Q: The target is an ESX-1 secretion-associated protein from Streptomyces, possibly just one domain of it: MPRQHVDPVDLPRDAAEAIREFNHLTFPTRENPSGLAYPPEAYRAIGALKALSQRLPQAFEQFDRALSVLNGRGHVSADYGTPQNHIVTASAALQDAQDHAHALAAALERAHTATSPLGYSGPITHTDTGIDDPEGE

The starting binder is this nanobody: QVQLQESGGGLVQAGGSLRLSCAASGSTSRISVMGWYRQAPGKEREFVAAILSLGGTIYADSVKGRFTISRDNAKNTVYLQMNSLKPEDTAVYYCAVLRLYGDEEYYWGQGTQVTVSS

Predicted structure:
């Protein structure tokens, strides 16, 4: 079957939804107060978040370039002010976002490294079928 | 603090060319966008061209294809090559920089006069 055209904007939106679902599933409850079963799961999740953060700088660079190309093609309009001044402001903010994404990835790398030696030495309970089964008293 | 010094203005006949330079000094490590604005007598200051923080360039519609902006990061200097000049390009040209997020202040140079005679 031919693939349907994917709207690129759906992908960052789906990523945000995936993080929201992760936050929900790992939220502490009376039944699961840690939210995660074992330290290796924290290690893997932190590693995945590091990878996400490492991919953000390129996305921001591509947005910045897209704004310059769209301006070059003409007829960028604005509800107020001038389109070019809005683009200038957005570009400065995108560079700041890129710098923060690099810093976030570096902090997550430190967290990832710090969690790598951690293990679980307590009892295992069977309150669900997932690998996220943290129990202890 | 950022200090900006423009140079390269002058008088030129229509169809001619000029190259403007703007050197930034002082606290330059947080400079994000560099660009050019202009103000003709009796008019508001208007955007001309900028190098966006991640490398793209943008231009006002009135100068596209005639003006080229470039940057030498080692010298913290932005250039505006102005070709095919028209009398309506006559203005004081101002160098501008915008610093990183949370500091949306523009820093402005003193301006350099460009006069295009018919």
């Amino acid at each position: 079957m031919p693939r349907q055209h994917v709207d690129p904007v759906d992908l960052p939106r789906d990523a945000a939804e995936a993080i929201r679902e992760f936050n929900h599933l790992t939220f502490p409850t009376r039944e699961n107060p840690s939210g995660l079963a074992y330290p290796p799961e924290a290690y893997r999740a932190i590693g995945a978040l590091k990878a996400l953060s490492q991919r953000l700088p390129q996305a921001f660079e591509q947005f910045d370039r897209a704004l310059s190309v769209l301006n070059g093609r003409g007829h960028v309009s604005a509800d107020y002010g001038t389109p070019q001044n809005h683009i200038v402001t957005a570009s400065a903010a995108l560079q700041d976002a890129q710098d923060h994404a690099h810093a976030l990835a570096a902090a997550l790398e430190r967290a990832h490294t710090a969690t790598s030696p951690l293990g679980y030495s307590g009892p295992i309970t069977h309150t669900d079928t997932g690998i996220d089964d943290p129990e202890g008293e | 603090q950022v200090q900006l010094q423009e140079s390269g203005g002058g008088l030129v006949q229509a169809g001619g060319s000029l190259r403007l330079s703007c050197a930034a000094s002082g606290s330059t490590s947080r400079i994000s966008v560099m660009g050019w604005y202009r103000q003709a007598p009796g008019k508001e200051r208007e955007f001309v061209a900028a190098i966006l923080s991640l490398g793209g360039t943008i231009y006002a519609d009135s100068v596209k294809g005639r003006f080229t902006i470039s940057r030498d990061n080692a010298k913290n200097t932005v250039y505006l090559q102005m070709n095919s000049l028209k009398p309506e390009d006559t203005a004081v040209y101002y160098c501008a920089v915008l610093r990183l997020y949370g500091d949306e202040e523009y820093y402005w140079g003193q301006g350099t006069q460009v006069t295009v005679s018919s």

How does it sit on the target?

A: It has no reliably predicted position. All structures and binding effects here are computed, not measured in a laboratory. Numbering runs sequentially along each chain, without an antibody scheme, and each variant is compared with the template, meaning the best design so far.

Q: Does S32W in CDR1, together with G55N in CDR2, affect binding?

A: It seems to: predicted binding weakens. The substitutions add a bulky ring and replace a flexible glycine, but neither design is placed reliably enough for contacts to explain the decline. The starting design remains the template.

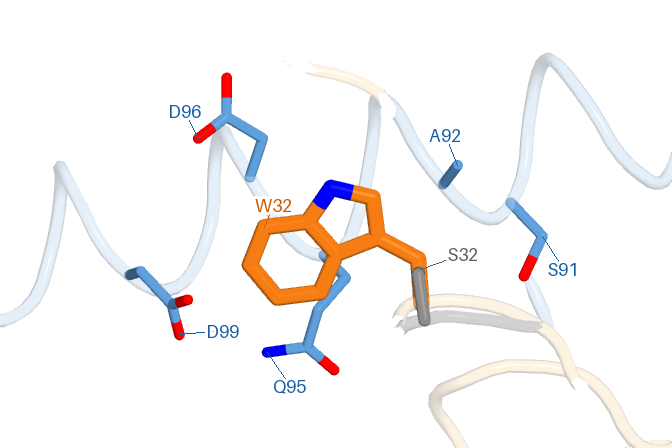
S32W near target S91, A92, Q95, D96 and D99, with the old side chain gray, the new one orange and target residues blue. Here and below, any dashes link polar atoms that lie close in one sampled model; some don't hold up in repeat predictions, and the text doesn't count them.

Q: Is L54F in CDR2 enhancing, neutral or detrimental for affinity?

A: Enhancing, by prediction, and this variant becomes the template. The binder now takes a defined position on a helical surface. Its F54 packs against target E61, D64, L94, Q95 and Q98, with a backbone hydrogen bond to D64. The broad aromatic ring probably fills this site better than leucine does.

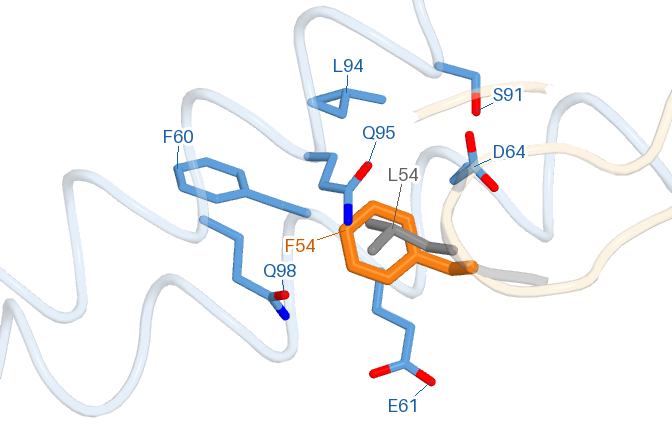
L54F among target F60, E61, D64, L94, Q95 and Q98.

Q: Does the variant with S32I and, in CDR2, S53F lose or gain affinity?

A: It loses a great deal of predicted affinity. In the template, binder S32 touches target A92 and hydrogen-bonds to Q95, while binder S53 hydrogen-bonds to target S91. Both hydroxyls disappear, and the variant has no dependable placement. A ring at 53 may crowd the helix, though neither substitution is tested alone.

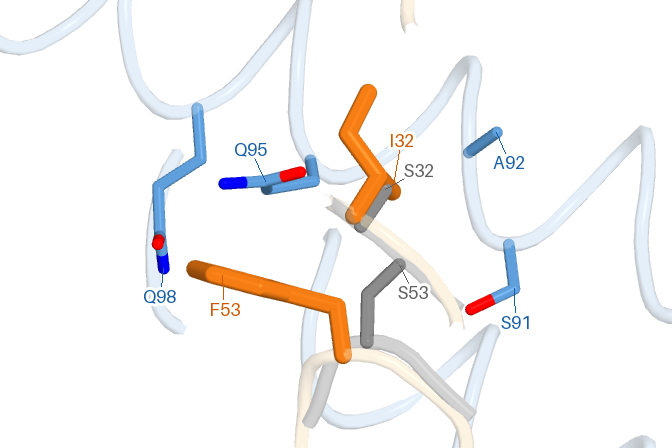
S53F and S32I beside target S91, A92, Q95 and Q98.

Q: Compared with the template, does F54I with Y106L in CDR3 improve binding?

A: No, modelled binding declines sharply, and the binder's position becomes uncertain. Its F54 is well packed in the template, whereas Y106 only grazes target N85, V88 and T89. Losing the ring at 54 is therefore the likelier cause, although the pairing leaves that open.

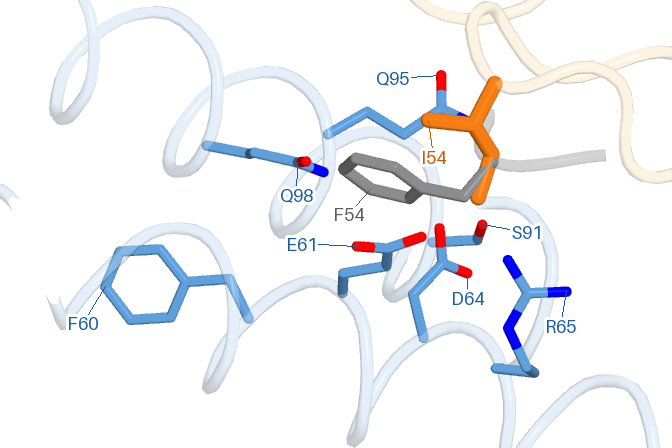
F54I near target F60, E61, D64, Q95 and Q98.

Q: Tell me whether I58T in CDR2 with L100N in CDR3 affects binding.

A: It seems to: computed binding weakens. Binder I58 rests against target S68, N71, Q84 and I87, while threonine offers only a hydrogen bond to N71. Binder L100 lies against target A92 and D96, but asparagine finds no lasting partner. The binder's backbone gains a bond from T57 to target S68 and loses that from F54 to target D64. The new polar contacts apparently fail to repay the losses.

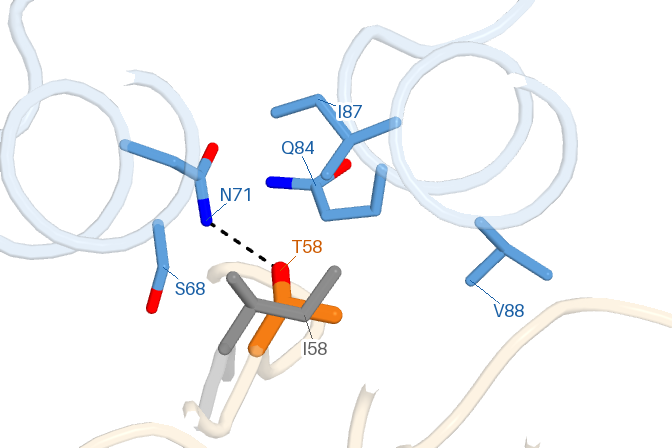
I58T beside target S68, N71, Q84, I87 and V88.

Q: How would you classify S32T combined with I58F?

A: Strongly detrimental in the prediction, with no settled binding position. Threonine keeps a hydroxyl but adds a methyl group where binder S32 meets target A92 and Q95. Phenylalanine may be too large for the space binder I58 occupies. Either could contribute, and the template still carries only L54F.

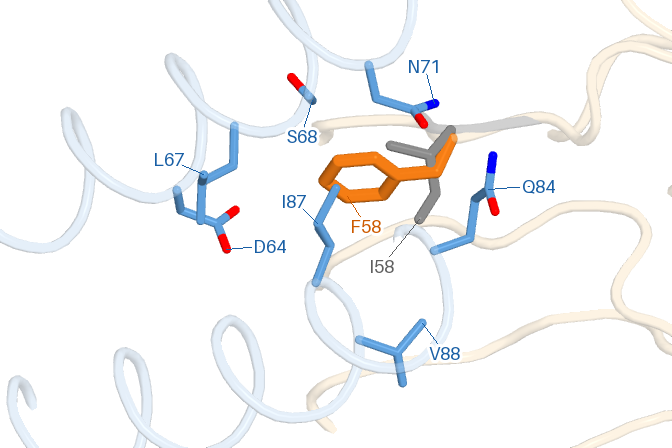
I58F laid onto the template's pose, near target L67, S68, N71, Q84 and I87.

Q: Does G56N in CDR2 lose or gain affinity?

A: It gains predicted affinity and is carried forward. Glycine hardly reaches target S68, whereas asparagine hydrogen-bonds to target D64 and lies against R65 and S68. The backbone of binder T57 also bonds to target S68. These additions seem to outweigh lost contacts of binder V33 with target A92, binder L52 with target S68, and the F54 backbone with target D64.

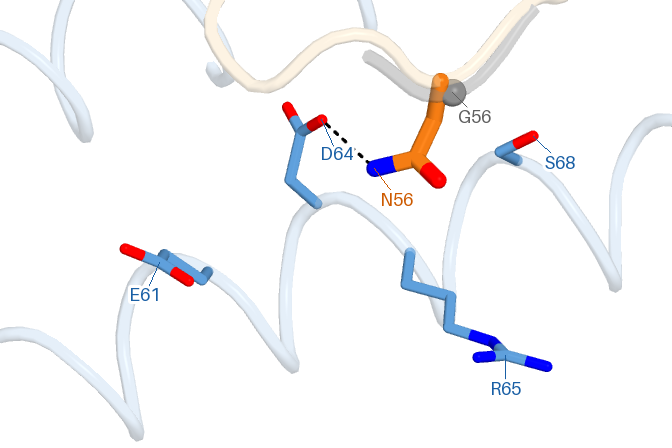
G56N beside target E61, D64, R65 and S68.

Q: Against this template, does L98D in CDR3 improve binding?

A: No, expected binding falls steeply. Binder L98 covers target V88 and A92, both nonpolar, and with aspartate there the binder cannot be placed reliably. A short, charged side chain probably gives up that packing and is costly to withdraw from water.

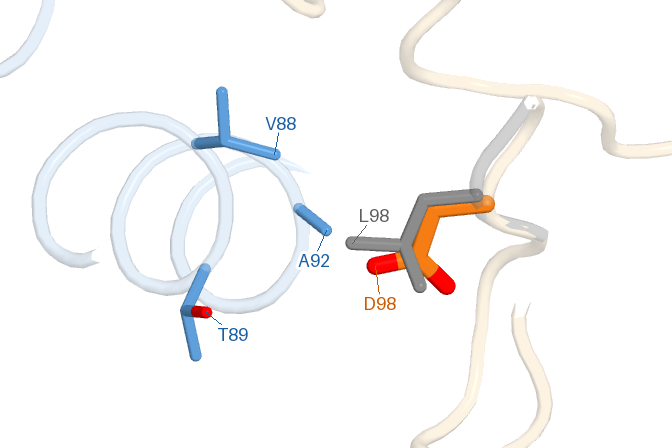
L98D facing target V88, T89 and A92.

Q: Does S32V together with F54L change how the binder binds?

A: It seems to: predicted binding becomes far weaker, and no clear pose remains. Valine cannot make the hydrogen bond from binder S32 to target Q95, and leucine removes the ring at 54. The starting design also has L54 and lacks a clear pose, so that reversal may be explanation enough.

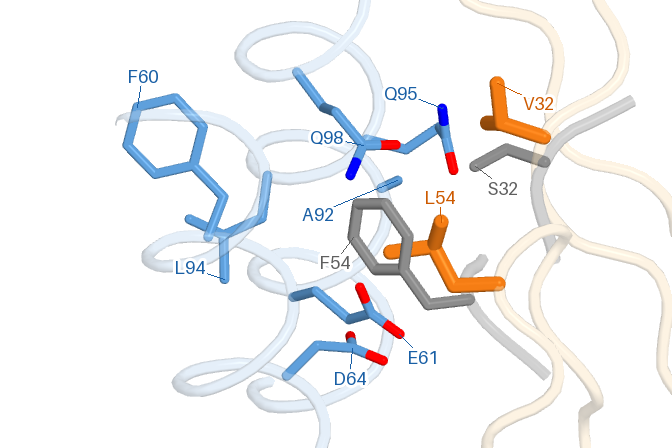
F54L and S32V near target E61, D64, A92, L94, Q95 and Q98.

Q: Classify T57S in CDR2: enhancing, neutral or detrimental?

A: Neutral, with about the same computed affinity, so the template keeps T57. Both residues hydrogen-bond to target S68 through their backbone, which probably explains why losing a side-chain methyl group matters little.

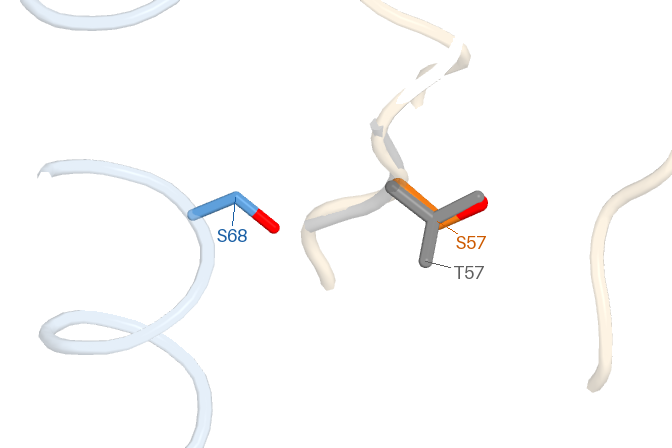
T57S next to target S68.

Q: Does the variant with S53A and L100S lose or gain affinity?

A: It gains modelled affinity and becomes the template. Binder A53 gives up serine's side-chain hydrogen bonds, yet keeps its backbone bond to target S91 and its packing against S91 and Q95. Binder S100 only brushes target Q95 and D96, where leucine packs. Meanwhile, binder V33 regains target A92, and the backbone of binder Y101 bonds to target D96. Smaller side chains may let the loops settle better, but neither substitution can take sole credit.

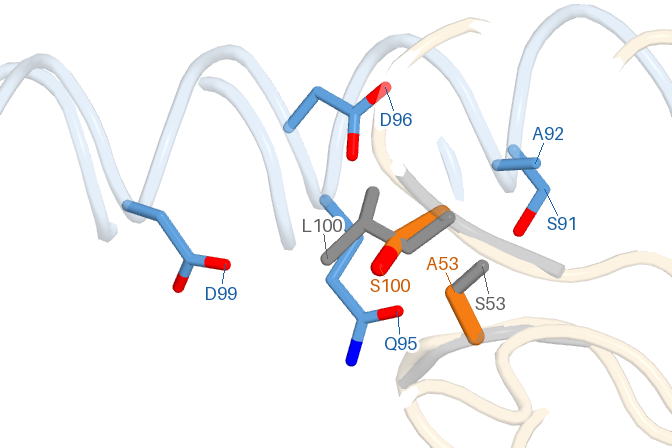
S53A and L100S beside target S91, A92, Q95, D96 and D99.

Q: Is binding better than the template's with F54T and N56E?

A: No, it is predicted to be much worse, without a trustworthy placement. Threonine cannot match the reach of the F54 ring. Glutamate replaces the binder's hydrogen-bonding amide with a negative charge beside target D64, which may repel it. The two effects cannot be separated here.

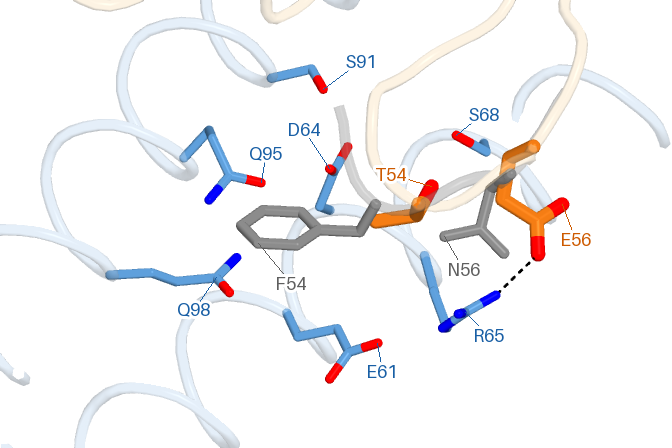
F54T and N56E near target E61, D64, R65, S68, Q95 and Q98.

Q: Does I58F on its own affect binding?

A: It seems to: computed binding weakens greatly. Binder I58 fits against target S68, N71, Q84 and I87, and the ring alone is enough to leave the pose unresolved, plausibly through crowding. The earlier decline with S32T and I58F therefore says little about threonine at 32.

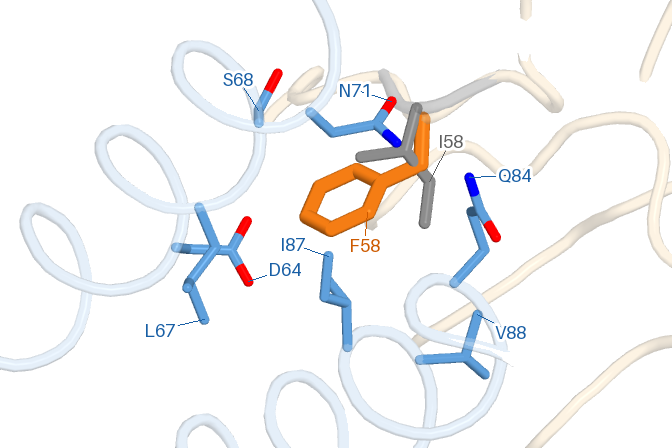
I58F overlaid on the template's pose, among target L67, S68, N71, Q84 and I87.

Q: How would you classify L98D now that the template carries A53 and S100?

A: Detrimental in the prediction, though less severely than before. The binder keeps a defined position, but D98 merely skims target V88, T89 and A92, and binder K64 loses its hydrogen bond to the backbone of target N71. This patch again appears to prefer a nonpolar partner, and L98 stays.

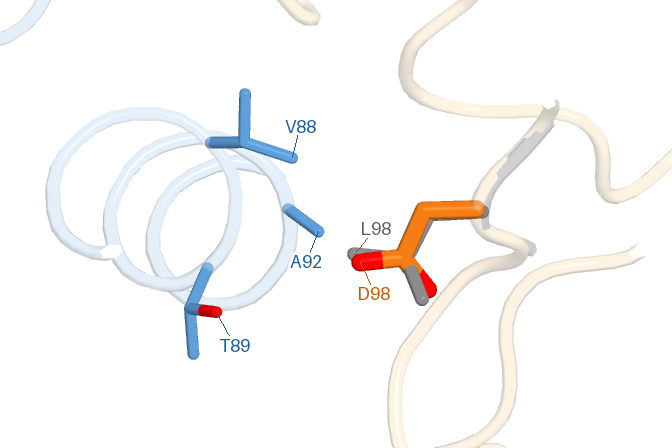
L98D beside target V88, T89 and A92.

Q: Does S32R with E104L in CDR3 lose or gain affinity?

A: It gains predicted affinity, and both substitutions are kept. Binder R32 preserves serine's contacts with target A92 and Q95 and adds salt bridges to D96 and D99. Binder L104 packs against target A92, whereas glutamate scarcely meets target T89. The backbone of binder A53 gains a bond to target Q95, while binder Y101 loses its bond to target D96 and binder Y106 its packing on target V88. Complementary charge and nonpolar packing may both help.

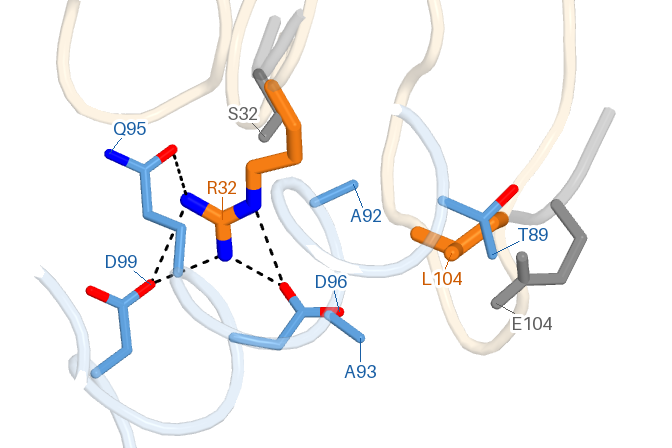
S32R and E104L near target T89, A92, Q95, D96 and D99.

Q: Compared with the template, does R30H in CDR1 with F54V improve binding?

A: No, modelled binding drops sharply, so neither is kept. Binder position 30 makes only glancing contact with either side chain. Binder V54 touches target E61, D64 and R65, with a backbone bond to D64, but misses F60, L94, Q95 and Q98, which the ring reaches. Nearby contacts rearrange, and binder R32 loses its hydrogen bond to target Q95. The missing ring is the likelier cause, though it is not isolated.

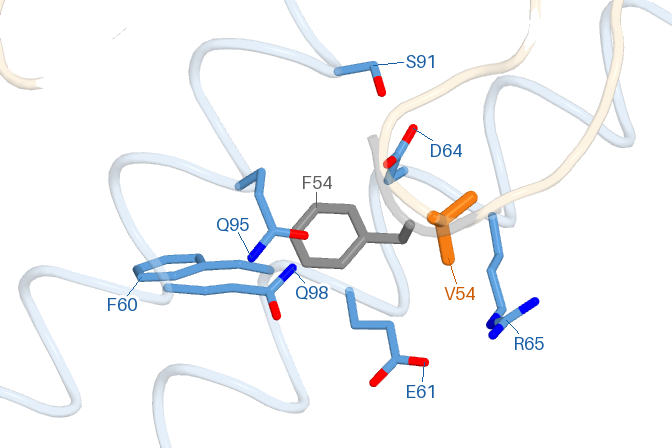
F54V among target F60, E61, D64, R65, Q95 and Q98.

Q: Which design is best overall?

A: The one carrying S32R, S53A, L54F, G56N, L100S and E104L. It has a confidently modelled interface and is predicted to bind far better than the start.

Its sequence is: QVQLQESGGGLVQAGGSLRLSCAASGSTSRIRVMGWYRQAPGKEREFVAAILAFGNTIYADSVKGRFTISRDNAKNTVYLQMNSLKPEDTAVYYCAVLRSYGDLEYYWGQGTQVTVSS

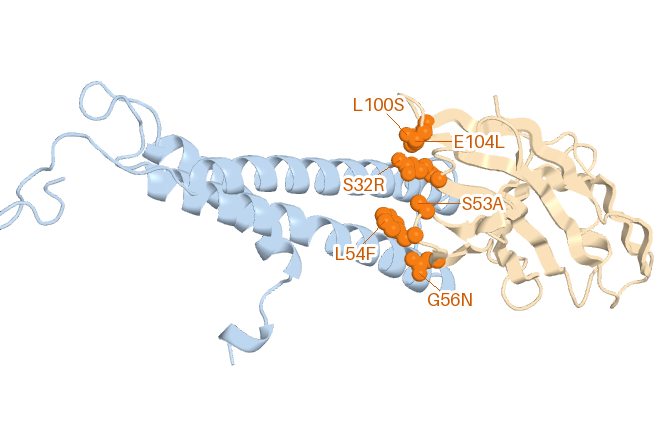
The whole complex, with the target pale blue, the binder pale orange and side chains that differ from the start as orange spheres.

Q: What does this target want from a binder?

A: The predictions favor a CDR2 fitted closely to the target's helices, anchored by phenylalanine at 54 reaching from target F60 and D64 across to L94 and Q98. Around it, they favor a small residue at binder 53, asparagine at 56 to bond with target D64, and isoleucine at 58 against target N71 and I87. Binder 57 contributes through its backbone and accepts serine or threonine.

In the other loops, they favor leucine at 98 over target V88 and A92. Arginine at binder 32 facing target D96 and D99, leucine at binder 104 and serine at 100 also belong to the favored design, though each is supported only as part of a pair.

They argue against smaller, nonaromatic residues at binder 54, phenylalanine at 58 and aspartate at 98, and, less certainly, against bulk at 53 or a negative charge at 56.